# A minibinder against the minor head protein

The surface covered on the target, the minor head protein, was helical, with a patch of nonpolar and aromatic side chains bordered by positively charged lysine and arginine. The 78-residue starting binder met it mainly through its first and fourth helices.

Target sequence: MNKYYKELLGMMNKNENEVKRLLILNYANALTEIKKELKDYMSRYDDLTYAQMLQCNRLKSLEAQINSILDKLYNTNSKDISNHAFRSYEENYFGLFYELESKYKINLSFSMISEDYVKKAIEYPVGGLNLSERLYGKHLNDLKIKVKACLTDHMINDKGYKVMAKKLSEISNADYKQSLRIAITEGNRLRSLARQDSYEEATDLGIDLKKKWLATLDSKTRCLHRALDGQVKNVDEEFEISGYTALEPRLFGVASMDIHCRCDTINVVEGISPELRRDNETKKVIPYKNYNEWYENRVVGEQLEM

Starting binder: MPLDFDDFNEDDMQELFFEFIIKIDDDDEDSLNDLAKKYGPNSEKSKYFKQFYKLYKEQKKKYGDDFNFQKFYDYIFR

Computed backbone of the complex, before any changes:
């Protein structure tokens, strides 16, 4: 495993930690706002019974305020998850060209990313629902129902603030874990798409390469995925095992093969075309220090030259 | 660095941090005691929860109304 691939793996880990950080803060801030509204409500109306609160219309106001907080939470979650998926695609697409240009000391005329293409890929249905439908049409509504049930149970059964706050923390933790699972799944799906797209582009540019399945070899790796380890395919070929096929990890289209898959592919370069070698003979390409320096010069800098 | 992550990677520390901040109330040690009961008062997790609580109180006092969880997170994970 070469140093450029190791750098890209480190970047993927950093990205996952960042989206996890953002989701942690989103839920912490939302829960803090909910607890503040609840404390204010209970301090004002501590002497009222449930029936008296209904007559004062105060429960509807509290519920509306909390639902507004949950709406803002999911608007932020949606943005953070979509941005993570986009970044996962971007870094895994350009990451191949960073590796190839650095390792072989060449400049490649790779295509820039189409934002519309990637945004459409992010909204591609998973299990019959696109990302927006899963977040807003399912999970936000489920969260609102759980929070309302918590508020209602407390008011009917006269439970204190601390009991309700503890229950809201449990609800928030479970919902956070669900949002994180979605973020990781979307990032990894877009990573696989980007890897395949970059292999196809590199081939079109004159790099003779193959793709090799790299299984995560631990006790949790499925037997069929372990059996794929080391399988080498042409870029346009699918990996195959026991009648299942996929261009890349997580692209089998079958939940038993795709869910929680942590596999990857690596490139195996078998040659560089004579035309590409001649085009680069006089350029004296010097590798950049790291991915970020390469990106600033070869992606951002090339766009500005025109 | 305010904390040493000796026995935990960043992912594990993020989970401990989140569990701390969703359960902690201002000026209320009961939440810290509940975490200690859950994991045992002498566990490695409980040692980090005590450290998070100390730093949380210090940061809340230092920043007052300017405190937020983004600043606290950035302080812990720098």

All structures and binding effects described here were computed, and none was measured in an experiment. Each mutant was built on and compared with the incumbent, the best design up to that point.

## Valine in place of Phe18

With valine in place of Phe18, binding was expected to be weaker. In helix 1, the phenylalanine had touched target Ile24, Tyr27, Asn173 and Tyr176. Valine kept only Ile24 and Tyr176, apparently too small to span the patch.

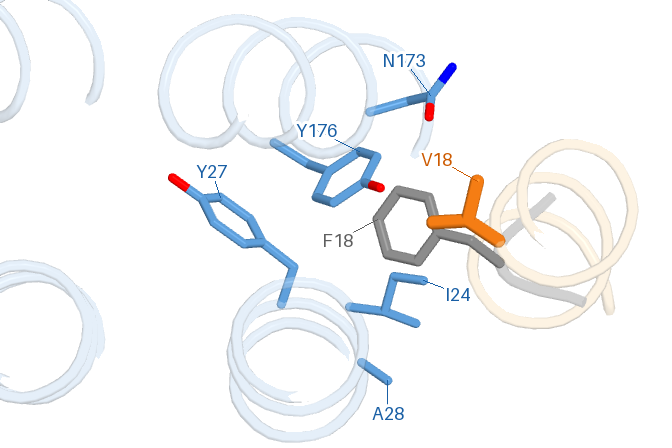
Valine (orange) in place of Phe18 (gray), with target Ile24, Tyr27, Asn173 and Tyr176 in blue. These views use one predicted model apiece and draw its polar contacts as dashes; only those that persist from model to model count as bonds in the text.

## Isoleucine in place of Phe18

Isoleucine in place of Phe18 yielded a binder predicted to grip less firmly. Although larger than valine, it also missed target Tyr27 and Asn173, suggesting that the site needed the ring's reach as well as its nonpolar character.

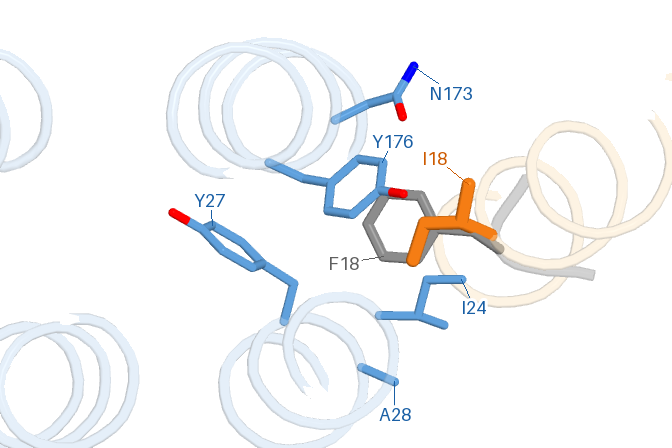
Isoleucine in place of Phe18, with target Ile24, Tyr27, Asn173 and Tyr176.

## Glutamate in place of Ile22

With glutamate in place of Ile22, the modelled binder held far more loosely. This helix 1 isoleucine had rested against target Leu31, Ser169 and Asn173. Glutamate hydrogen-bonded to Asn173 but lost that packing, and the binder shifted. Partly burying a charge was probably costly.

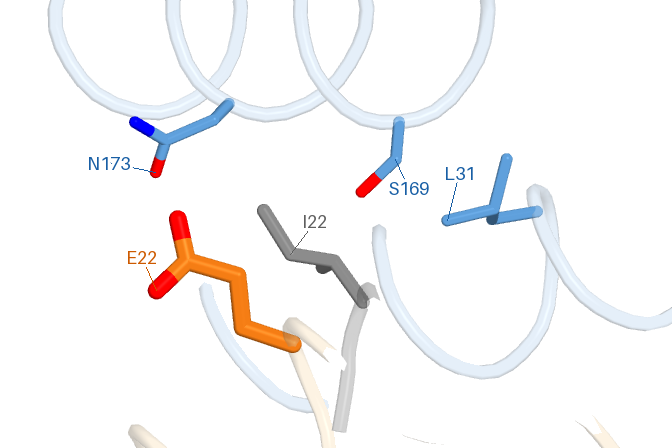
Glutamate in place of Ile22, with target Leu31, Ser169 and Asn173.

## Tryptophan in place of Gln14, asparagine in place of Lys23

Tryptophan in place of Gln14 and asparagine in place of Lys23, both in helix 1, were predicted to weaken binding. Tryptophan lay against target Arg21 and Ile24 but lacked glutamine's contact with Lys20 and its hydrogen bond to the Asn17 backbone. Either residue at position 23 only grazed target Ser169. Neither mutation's effect was isolated.

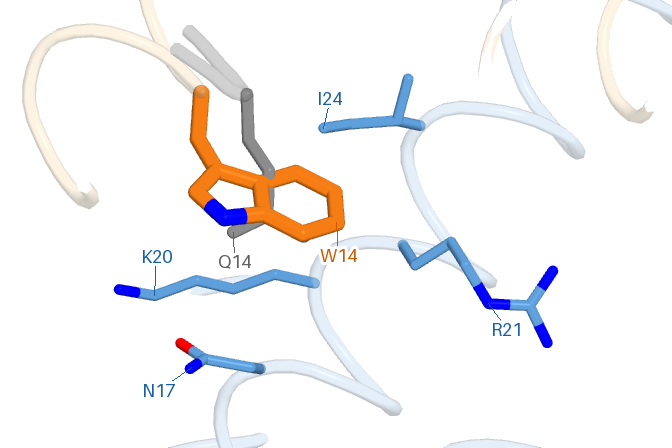
Tryptophan in place of Gln14, with target Asn17, Lys20, Arg21 and Ile24.

## Tyrosines in place of Ile22 and Asp25

For tyrosines in place of Ile22 and Asp25, the computed consequence was much worse binding. Binder Tyr22 met target Ile24 and Asn173 but not Leu31, while binder Tyr25, in the following loop, touched target Ala165. The binder moved, perhaps to accommodate the added bulk.

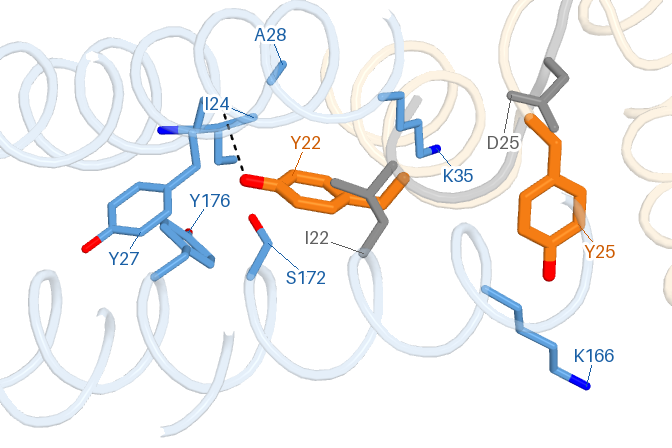
Tyrosines in place of Ile22 and Asp25, with target residues including Ile24, Tyr27 and Lys35.

## Leucine in place of Tyr73

With leucine in place of Tyr73, the modelled interface was less stable. The helix 4 tyrosine had leaned on target Arg21, whereas leucine settled against Leu25 and Ala28. The binder was displaced, and its Asp11 lost a salt bridge to target Lys20, so the ring may have helped set the orientation.

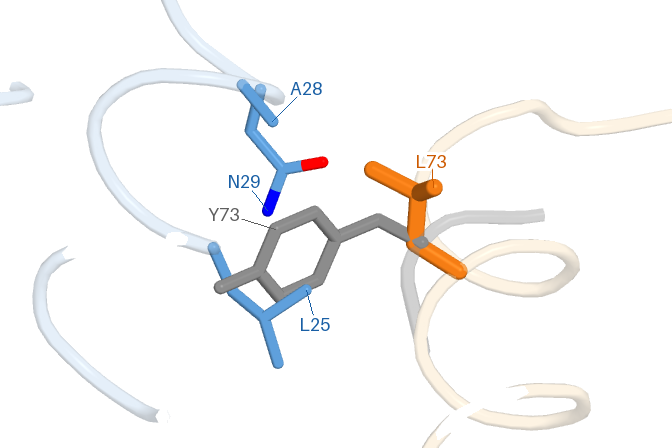
Leucine in place of Tyr73, with the old binder overlaid on the new pose beside target Leu25, Ala28 and Asn29.

## Aspartate in place of Glu15

With aspartate in place of Glu15, binding was expected to be stronger, and this mutant became the incumbent. The shorter helix 1 acid kept the salt bridge to target Lys20 while giving up packing against it and a hydrogen bond to target Tyr176. These contacts did not explain the gain.

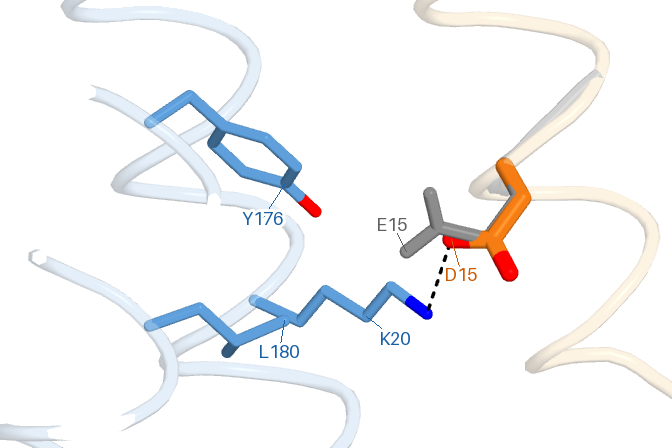
Aspartate in place of Glu15, with target Lys20, Tyr176 and Leu180.

## Proline in place of Asp30, arginine in place of Phe69

Proline in place of Asp30 with arginine in place of Phe69 gave a looser predicted grip. In helix 4, arginine kept phenylalanine's contact with target Ala28 and added a hydrogen bond to Thr32. In helix 2, proline removed a salt bridge to target Lys162. That loss, helix strain or added positive charge could have been responsible.

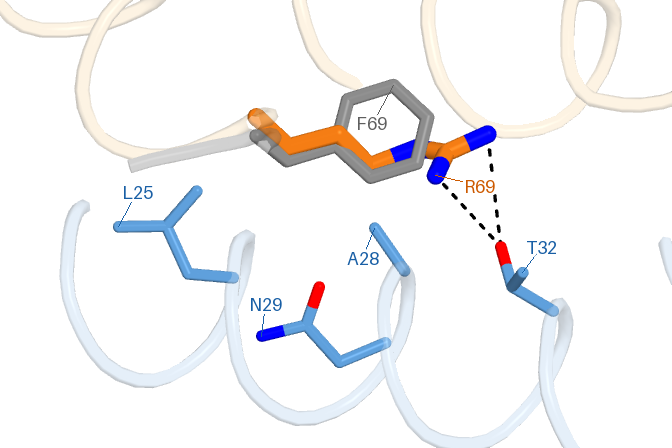
Arginine in place of Phe69, with target Leu25, Ala28, Asn29 and Thr32.

## Tyrosine in place of Ile21

With tyrosine in place of Ile21, the binder was predicted to attach far more loosely. Both side chains reached target Ala28 from helix 1, but binder Glu10 and Gln14 lost their hydrogen bonds to target Asn17. The larger ring may have disturbed how the helix sat.

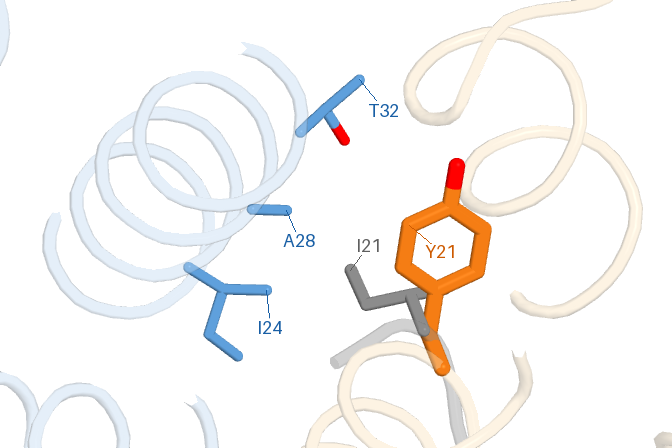
Tyrosine in place of Ile21, with target Ile24, Ala28 and Thr32.

## Lysine in place of Ile22

Lysine in place of Ile22 was predicted to weaken binding. The binder shifted, and lysine touched target Ile24 instead of Leu31 and Asn173. Since both charges had fared poorly, this site seemed to prefer a compact nonpolar residue.

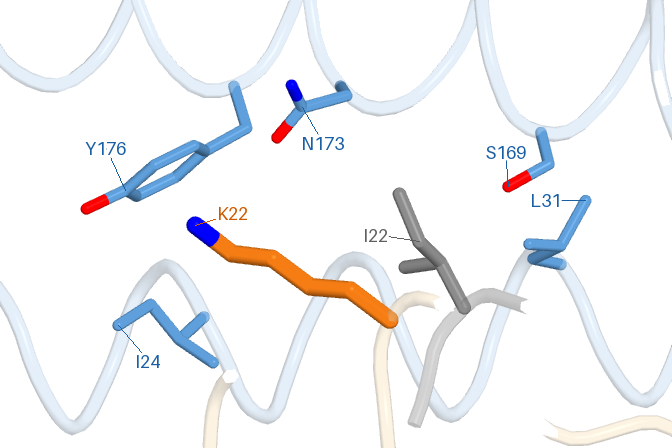
Lysine in place of Ile22, with target Ile24, Leu31, Ser169 and Asn173.

## Lysine in place of Asp25

For lysine in place of Asp25, computed binding worsened. In the incumbent, this loop aspartate formed a salt bridge with target Lys39 and a hydrogen bond with Tyr161. Lysine lost both and merely brushed target Lys162, plausibly repelled by the positive surroundings.

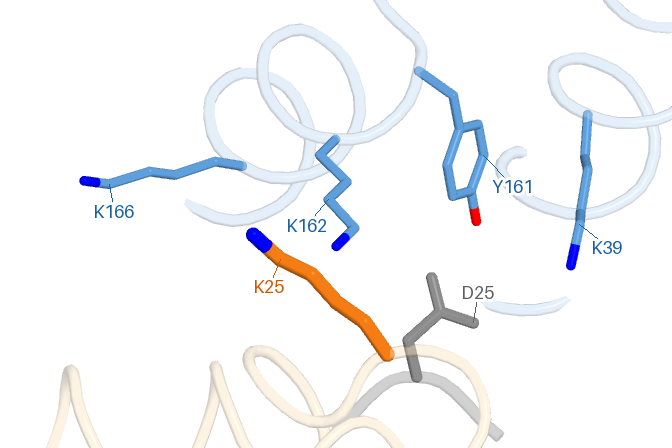
Lysine in place of Asp25, with target Lys39, Tyr161, Lys162 and Lys166.

## Glutamates in place of Ile24 and Asp74

With glutamates in place of binder Ile24 and Asp74, the predicted interface was far less stable. The loop isoleucine had scarcely reached target Lys35, and the helix 4 aspartate had paired with target Arg21. The mutant could not be placed reliably on the target, leaving the cause unresolved.

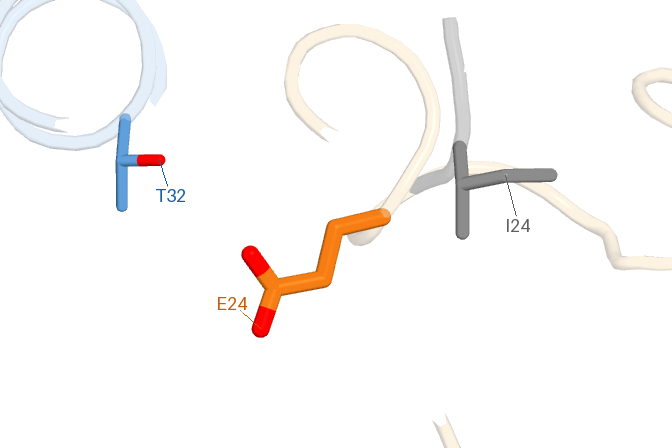
Glutamate in place of binder Ile24, overlaid on the incumbent's pose, with target Thr32.

## Aspartate in place of Tyr73

With aspartate in place of Tyr73, binding was expected to be weaker. Aspartate formed a salt bridge with target Arg21 and touched Leu25, but binder Glu10 lost hold of target Asn17. A new charge pair apparently could not make up for the ring.

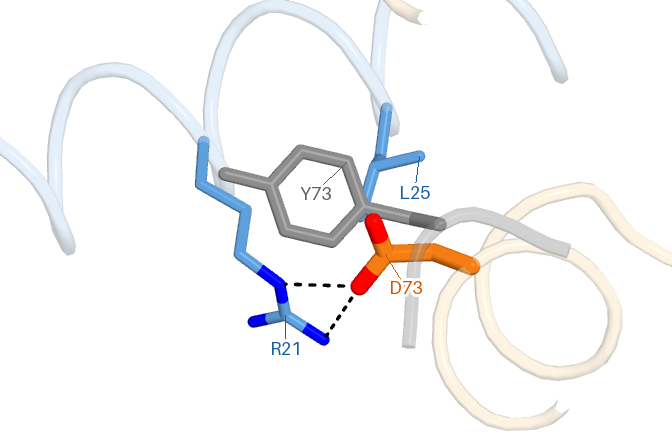
Aspartate in place of Tyr73, with target Arg21 and Leu25.

## Aspartate in place of Ser31, asparagine in place of Phe69

Aspartate in place of Ser31 with asparagine in place of Phe69 yielded a firmer predicted grip, and both were carried forward. In helix 2, where serine had made no lasting contact, Asp31 took over binder Asp30's salt bridge to target Lys162. Asn69 stayed against target Ala28 and added hydrogen bonds to its backbone and to target Asn29 and Thr32. A small amide plausibly suited this polar edge, although neither mutation was tested alone.

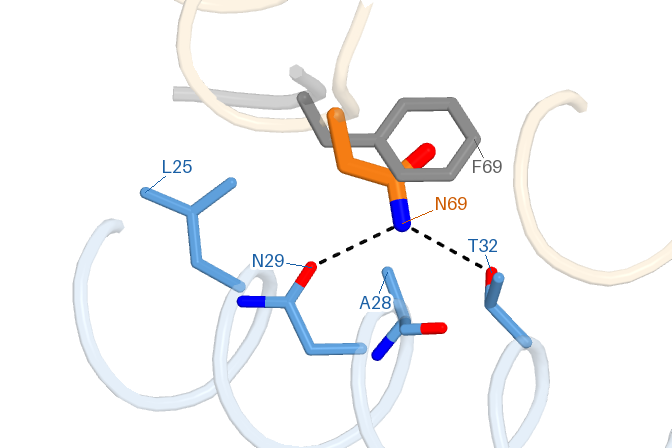
Asparagine in place of Phe69, with target Leu25, Ala28, Asn29 and Thr32.

## Methionine in place of Gln14, glutamate in place of Gln70

With methionine in place of Gln14 and glutamate in place of Gln70, the modelled binder held about as before, so the incumbent stayed. Methionine traded the hydrogen bond to target Asn17 for broader packing, and Glu70 in helix 4 added a salt bridge to target Arg21. Binder Glu10 also lost its contact with Asn17, so gains and losses may have cancelled.

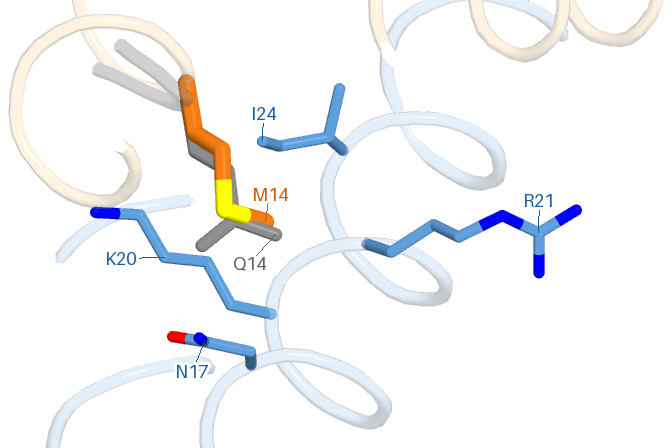
Methionine in place of Gln14, with target Asn17, Lys20, Arg21 and Ile24.

## The resulting design

The best design carried aspartate in place of Glu15, aspartate in place of Ser31 and asparagine in place of Phe69. It was predicted to bind far better than the start, with a confidently modelled interface.

Final binder: MPLDFDDFNEDDMQDLFFEFIIKIDDDDEDDLNDLAKKYGPNSEKSKYFKQFYKLYKEQKKKYGDDFNNQKFYDYIFR

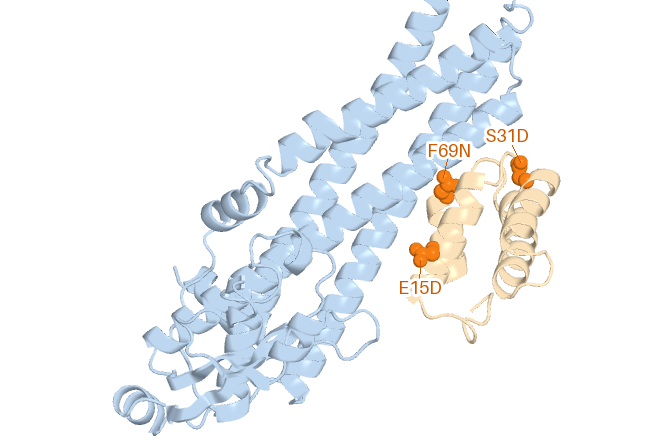
The final complex, with the target pale blue, the binder pale orange and the mutated side chains as orange spheres.

## What the predictions favored

The predictions favored a nonpolar core on binder helix 1: an aromatic ring at 18 spanning target Ile24, Tyr27, Asn173 and Tyr176, and isoleucines at 21 and 22 against target Ala28 and Leu31, respectively. On helix 4, they favored tyrosine at 73 beside target Arg21 and, when introduced with binder Asp31, a hydrogen-bonding asparagine at 69.

Around that core they favored acids, with aspartates at binder positions 15, 25 and 31 facing target Lys20, Lys39 and Lys162, respectively. They argued against smaller aliphatic residues at 18, a bulky ring at 21, either charge at 22, a positive charge at 25 and loss of the ring at 73.